The binder covered a surface formed by an exposed β-strand, the N-terminal segment and neighbouring loops of a Pseudomonas PemK/MazF family toxin, from a type II toxin-antitoxin system. All structures and outcomes described here were predicted by computer, and none was measured.

Target sequence: MPLRYQPKEGSVLICDFRGYEIPEMVKVRPVVVIRKHRTNSLLVTVVPLSTTASDCMLGHHLELASHLQGASPTCWAKCDMIATVSLSRLDRIKSRDRQGKRIYLISHLATDEFHAIKTAVRRALGL

Starting minibinder, 64 residues: MRLREALRILRGYPEVREEVLQQVRQTVEGHEPGEELAYRVILFDAHDNVLRIINFTATRADLQ

Structure prediction before any mutation:
């Protein structure tokens, strides 16, 4: 079910970058919401997350269910690939329990971690 | 645990607490009024390390 409101800053969601052009981000990726758009309630600014060697969107979903703790691959914020996107590109990370019942995942950076990513964004943008 | 207890645990994370409330409100609208929905809140750092997981359930009545 697509979002009907601007998610809070620090939220982690799935974003479909369909329609972008290579070498821009063109895949479905987890993103962190950095800022709500102030004048258009259908827009938010996001930073995509990525692993060092692989697309972590589906693996991230599965890793949260099975083995995130102690995992060697890390997911980094690609702060220089910041983008303003419509809410229609965003969806919740979805999961199911062992019986196949839906679990709604609400993923968020902790406050200290969100501030660290904002600092990294400033650095990446030369601000 | 139920929504109320989850919100109590999230007292130190007001932005997450508000996002949890908004997500629960939106998702219960898409389900039967008496249906108990399951939620998992996951907090992680910028390197995808999990800092905390909170599992809870909610119904529409929990939002009244």
């Amino acid at each position: 079910m697509p979002l009907r409101y601007q998610p809070k800053e620090g939220s982690v969601l799935i974003c479909d970058f369909r329609g972008y052009e290579i070498p821009e981000m063109v895949k479905v990726r987890p993103v962190v919401v950095i800022r709500k758009h102030r004048t258009n309630s259908l827009l938010v600014t996001v930073v995509p997350l990525s692993t060092t060697a692989s697309d972590c969107m589906l693996g991230h979903h599965l890793e949260l269910a099975s083995h995130l703790q102690g995992a060697s691959p890390t997911c980094w914020a690609k702060c220089d690939m910041i983008a303003t996107v419509s809410l229609s590109r965003l969806d919740r990370i979805k999961s199911r329990d062992r019986q196949g019942k839906r679990i709604y995942l609400i993923s968020h950076l902790a406050t200290d971690e969100f501030h660290a990513i904002k600092t990294a964004v400033r650095r990446a943008l030369g601000l | 645990m139920r929504l109320r207890e989850a919100l109590r645990i999230l007292r130190g994370y007001p932005e997450v607490r508000e996002e949890v409330l908004q997500q629960v409100r939106q998702t219960v609208e898409g389900h039967e009024p008496g249906e108990e929905l399951a939620y998992r809140v996951i907090l992680f750092d910028a390197h995808d390390n999990v800092l905390r997981i909170i599992n809870f359930t909610a119904t529409r009545a929990d939002l009244q």

At the start, the binder's first strand paired with the target, with Ala38, Arg40, Ile42 and Phe44 making backbone hydrogen bonds along the target stretch from Tyr104 to Ala110. The binder's second helix lay alongside, against target Arg4, Tyr5, Lys8, Arg92 and Ile106. Each variant was made from, and compared with, the best design so far, called the incumbent.

## Variant 1: V41M and D45Y

V41M in the strand and D45Y in the following loop together came out behind in the prediction. Binder Val41 had rested against target Ile106, while Asp45 only grazed target Glu113. The variant could not be placed reliably on the target, so the contacts did not reveal which substitution was responsible.

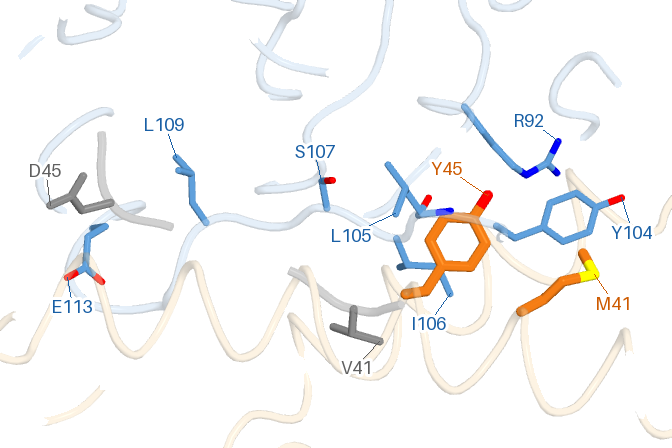
V41M and D45Y laid onto the earlier pose, with old side chains gray, new ones orange and target residues, including Ile106 and Glu113, blue. Here and below, any dashes link polar atoms that lie close in one sampled model; the text counts only contacts that most of the models share.

## Variant 2: R40K

The strand substitution R40K was predicted to be tolerated, and the incumbent stayed. Binder Arg40 had lain across target Ile103 and Leu105. Lysine has a similar long, partly aliphatic side chain that might do the same job, but its pose was too uncertain to confirm this.

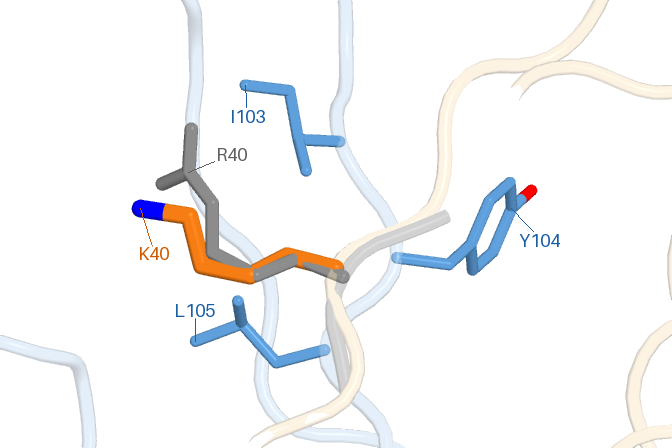
R40K beside target Ile103, Tyr104 and Leu105.

## Variant 3: A46K

Predicted affinity rose with the loop substitution A46K, which was carried forward. Binder Ala46 had brushed target Glu113, and Lys46 found no consistent partner. Elsewhere, binder Glu36 gained a salt bridge to target Lys101, while some packing on target Ile103 and Tyr104 disappeared. The benefit may have been indirect, since no contact of the lysine explained it.

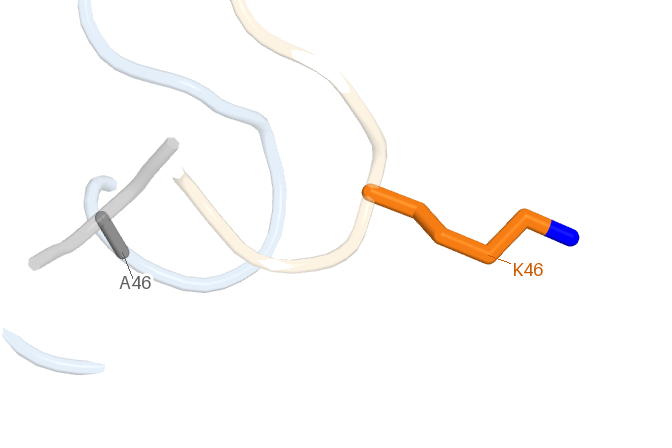
A46K with the old binder laid onto the new pose and no target residue near enough to draw.

## Variant 4: Q22M

Q22M, in the second helix, was predicted to be severely damaging. Binder Gln22 had packed against target Tyr5, and no dependable pose emerged for the methionine variant. A polar amide may suit this spot better than a hydrophobic side chain, though that is only an inference.

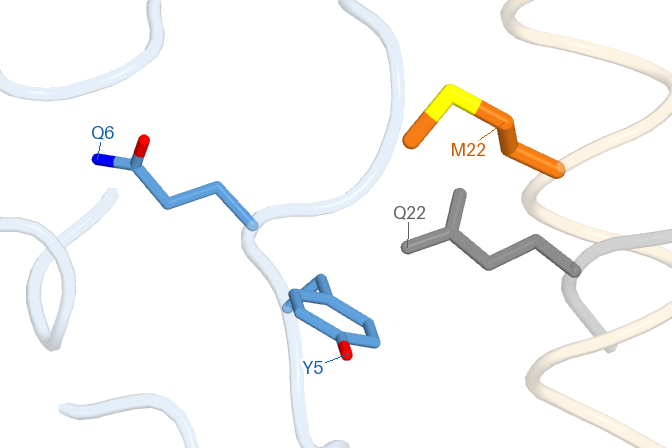
Q22M near target Tyr5 and Gln6.

## Variant 5: Y39F and D48G

Y39F in the strand, combined with D48G in the loop, came out far ahead in the prediction and gave the new incumbent. Binder Phe39 met target Tyr104 as the tyrosine had. Binder Asp48 had contacted target Ala110, whereas Gly48 just reached target Trp76.

The binder shifted, gaining hydrogen bonds from its Gln22 to the backbone of target Gln6 and from its Thr27 to target Arg92, although the Lys101 salt bridge was lost. Glycine's small size and flexibility may have let the loop settle, but neither substitution was tested alone.

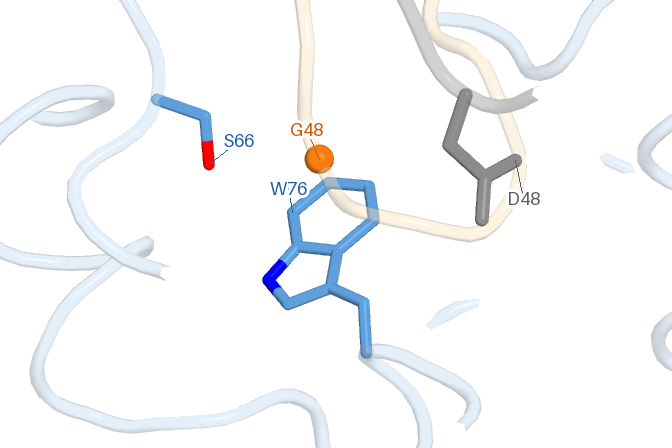
D48G near target Ser66 and Trp76, with the old binder laid onto the new pose.

## Variant 6: G48V

With G48V, predicted affinity fell sharply. Where the loop glycine had skimmed target Trp76, valine packed against target Leu49 and Thr51, but the binder's helix lost contacts with target Arg4, Tyr5 and Gln6. A branched residue here seemed to gain local packing at the expense of the helix.

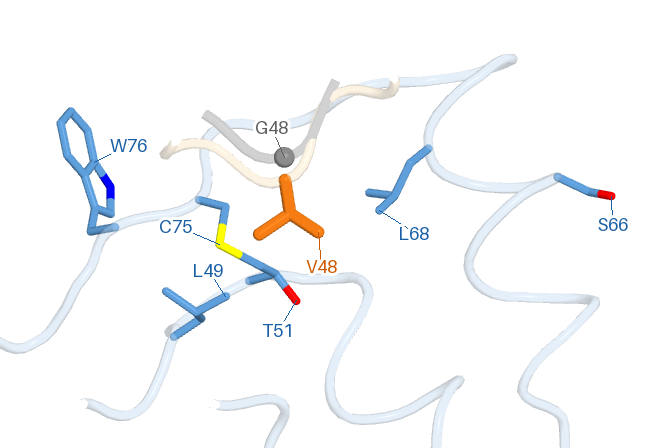
G48V among target Leu49, Thr51 and Trp76.

## Variant 7: I42V and F44Y

The strand pair I42V and F44Y finished level in the prediction and was not kept. Binder Ile42 had packed against target Leu62 and Leu105, while Val42 made only glancing contacts. As the pose shifted, the ring at binder position 44 left target Met57 and Trp76 to hydrogen-bond with target His67 and the Ser66 backbone. Gains and losses apparently balanced.

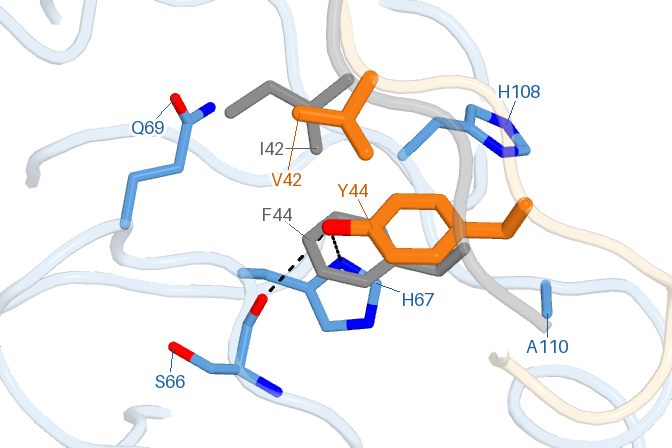
I42V and F44Y near target Ser66, His67 and Gln69, with the old binder laid onto the new pose.

## Variant 8: N49E

N49E lowered predicted affinity. Neither asparagine nor glutamate at this loop position held a lasting contact with the target. Binder Gln26 lost a hydrogen bond to target Arg4, and binder Ile42 left target Leu62, but the link to the added charge was unclear.

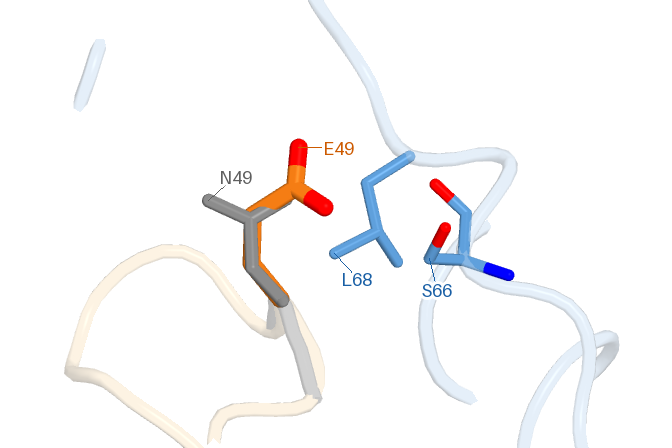
N49E with target Ser66 and Leu68.

## Variant 9: F39V

F39V came out far behind in the prediction. Binder Phe39 had leaned on target Tyr104, whereas valine touched target Ile106 instead, and binder Gln22, Gln26 and His31 lost hydrogen bonds. Since both tyrosine and phenylalanine had reached Tyr104, this strand position probably needed the size of an aromatic ring.

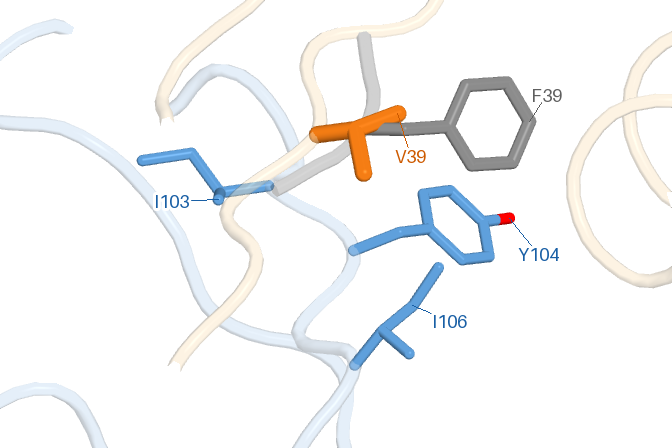
F39V beside target Ile103, Tyr104 and Ile106.

## Variant 10: Y13L

Y13L, in the loop before the second helix, left predicted affinity about unchanged, and the incumbent stood. Binder Tyr13 had touched target Ala110, while leucine had no regular partner. The pose moved and exchanged helix contacts, suggesting that the tyrosine's contact was dispensable.

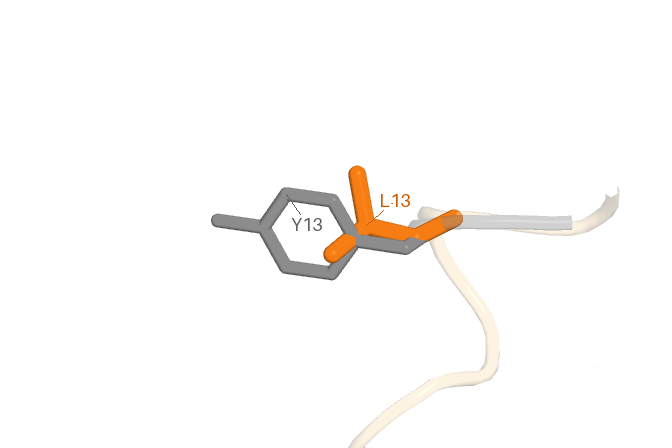
Y13L with the old binder laid onto the new pose and no target residue within drawing range.

## Variant 11: R40G and F44V

Together, R40G and F44V were predicted to be highly damaging. Both strand positions kept their backbone hydrogen bonds. However, binder Gly40 lost the arginine's packing on target Ile103 and Leu105, and Val44 exchanged target Met57 and Trp76 for Leu109. Strand pairing seemed insufficient without side-chain cover, though the loss could not be assigned to either position.

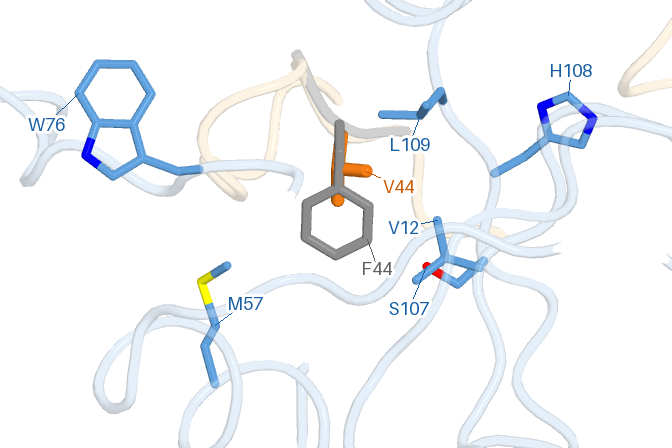
F44V among target Met57, Trp76 and Leu109.

## Variant 12: F44Y

On its own, F44Y was predicted to be tolerated, and it was not adopted. The pose shifted again, and the ring traded target Met57 and Trp76 for hydrogen bonds to target His67 and the Ser66 backbone. Either aromatic residue appeared workable, with no net gain from the hydroxyl.

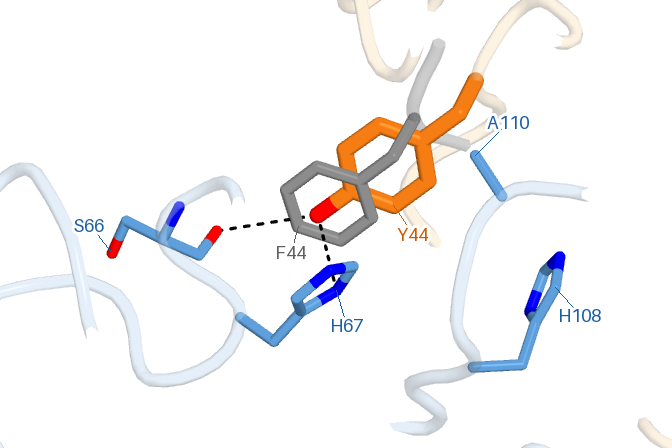
F44Y near target Ser66 and His67, with the old binder laid onto the new pose.

## Variant 13: H47N

Predicted affinity fell with the loop substitution H47N. Binder His47 had sat against target Ser72 and Pro73, while asparagine scarcely reached target Trp76. Binder Phe44 also lost its contact with that tryptophan, so the smaller residue may have loosened this end of the interface.

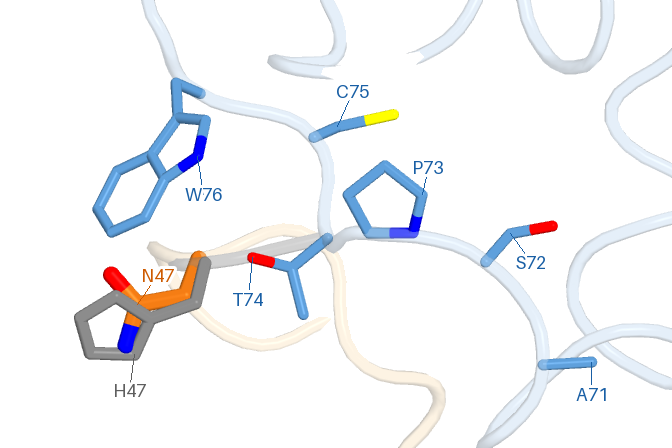
H47N near target Ser72, Pro73 and Trp76.

## Variant 14: G30E

G30E, at the end of the second helix, was predicted to be advantageous and joined the incumbent. Binder Gly30 had offered no stable contact, but glutamate formed salt bridges with target Arg4 and Arg92 and packed against target Met1. The pose shifted, with binder Glu19 gaining a hydrogen bond to target Tyr5 and binder His31 losing one to target Tyr104. Placing a carboxylate beside those arginines was the likeliest source of the gain.

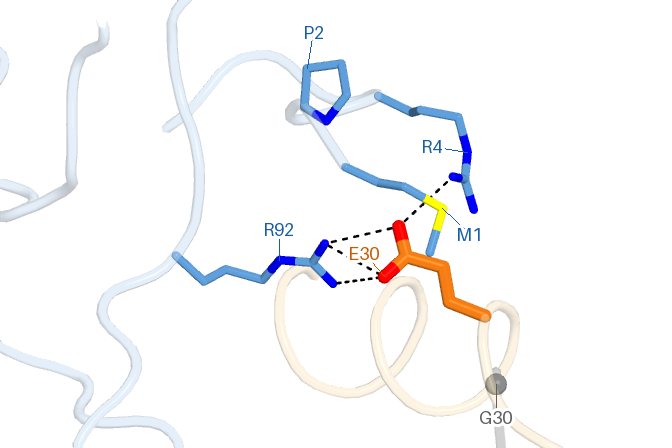
G30E with target Met1, Pro2, Arg4 and Arg92.

## Variant 15: E19T and H47N

E19T in the helix plus H47N in the loop came out even in the prediction, and neither was retained. Binder Glu19 had hydrogen-bonded to target Tyr5, Ser11 and the Lys8 backbone, while threonine bonded to target His108 instead. Binder Asn47 lost the histidine's hydrogen bond to target Asp112. H47N alone had been unfavorable in the earlier pose, so either the new pose or Thr19 may have softened its cost.

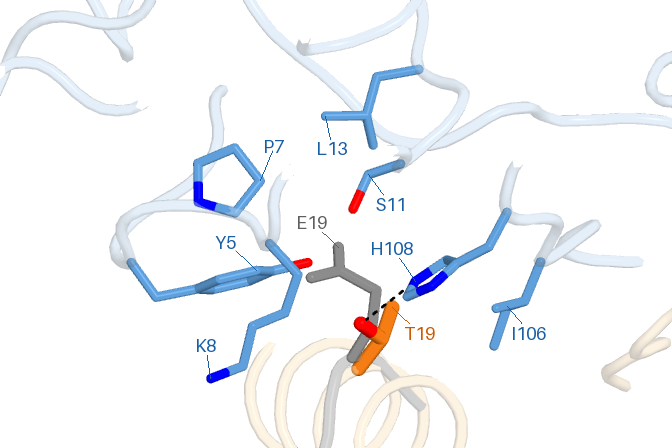
E19T among target Tyr5, Lys8, Ser11 and His108.

## Variant 16: Q22I and E30L

The helix substitutions Q22I and E30L were jointly predicted to be damaging. Binder residue 22 moved from target Tyr5 to Lys8, and Leu30 still touched target Met1 but could not form the salt bridges to Arg4 and Arg92. This fitted a preference for polar residues at both positions, without separating their effects.

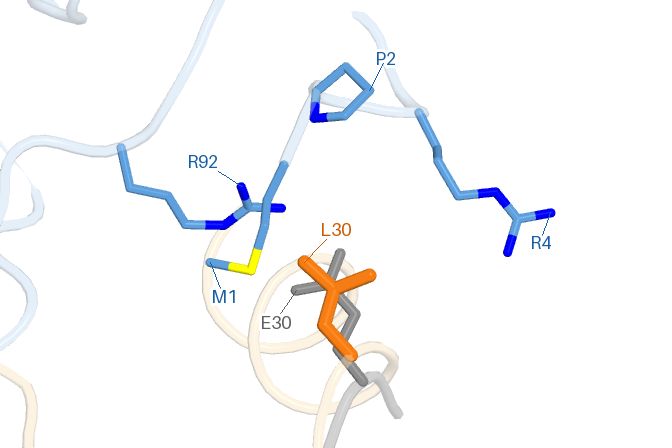
E30L with target Met1, Arg4 and Arg92.

## Variant 17: V16I

V16I made little difference to predicted affinity and was left out. Both side chains at this helix position rested on target His108, so the extra carbon apparently added nothing useful.

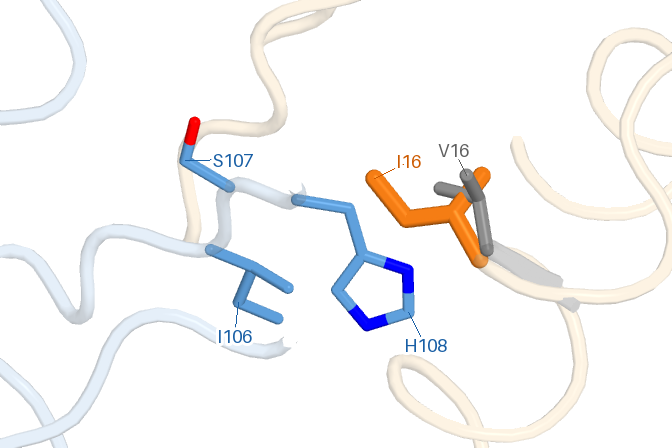
V16I beside target Ile106, Ser107 and His108.

## The best design and what the target favored

The best design was variant 14, which carried G30E, Y39F, A46K and D48G. It came out far ahead of the start in the prediction, with a confidently modelled interface.

Final sequence: MRLREALRILRGYPEVREEVLQQVRQTVEEHEPGEELAFRVILFDKHGNVLRIINFTATRADLQ

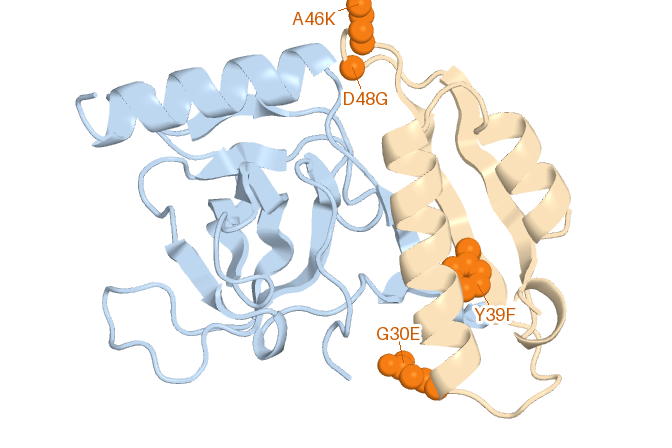
The final complex, with the target pale blue, the binder pale orange and the side chains that differ from the start as orange spheres.

The predictions favored a binder strand paired with target Tyr104 and Ile106 through the backbones of binder residues 38, 40 and 42, and covered by substantial side chains. That meant an aromatic ring at 39 against target Tyr104, a long residue such as arginine or lysine at 40, aliphatic residues at 41 and 42, and phenylalanine or tyrosine at 44.

On the helix, they favored Glu30 facing target Arg4 and Arg92, and Gln22 against target Tyr5. Binder Glu19, Gln26, Thr27 and Glu29 completed this polar network, while valine or isoleucine served at 16. In the binder's loop, the preferred combination was Lys46, His47 and Gly48, with the backbone of Lys46 and the side chain of His47 finally hydrogen-bonding to target Asp112.

The predictions argued most strongly against valine at binder position 39 or 48, methionine at 22, and shrinking 40 and 44 together. Glutamate at 49 and the pairs V41M with D45Y and Q22I with E30L were also disfavored.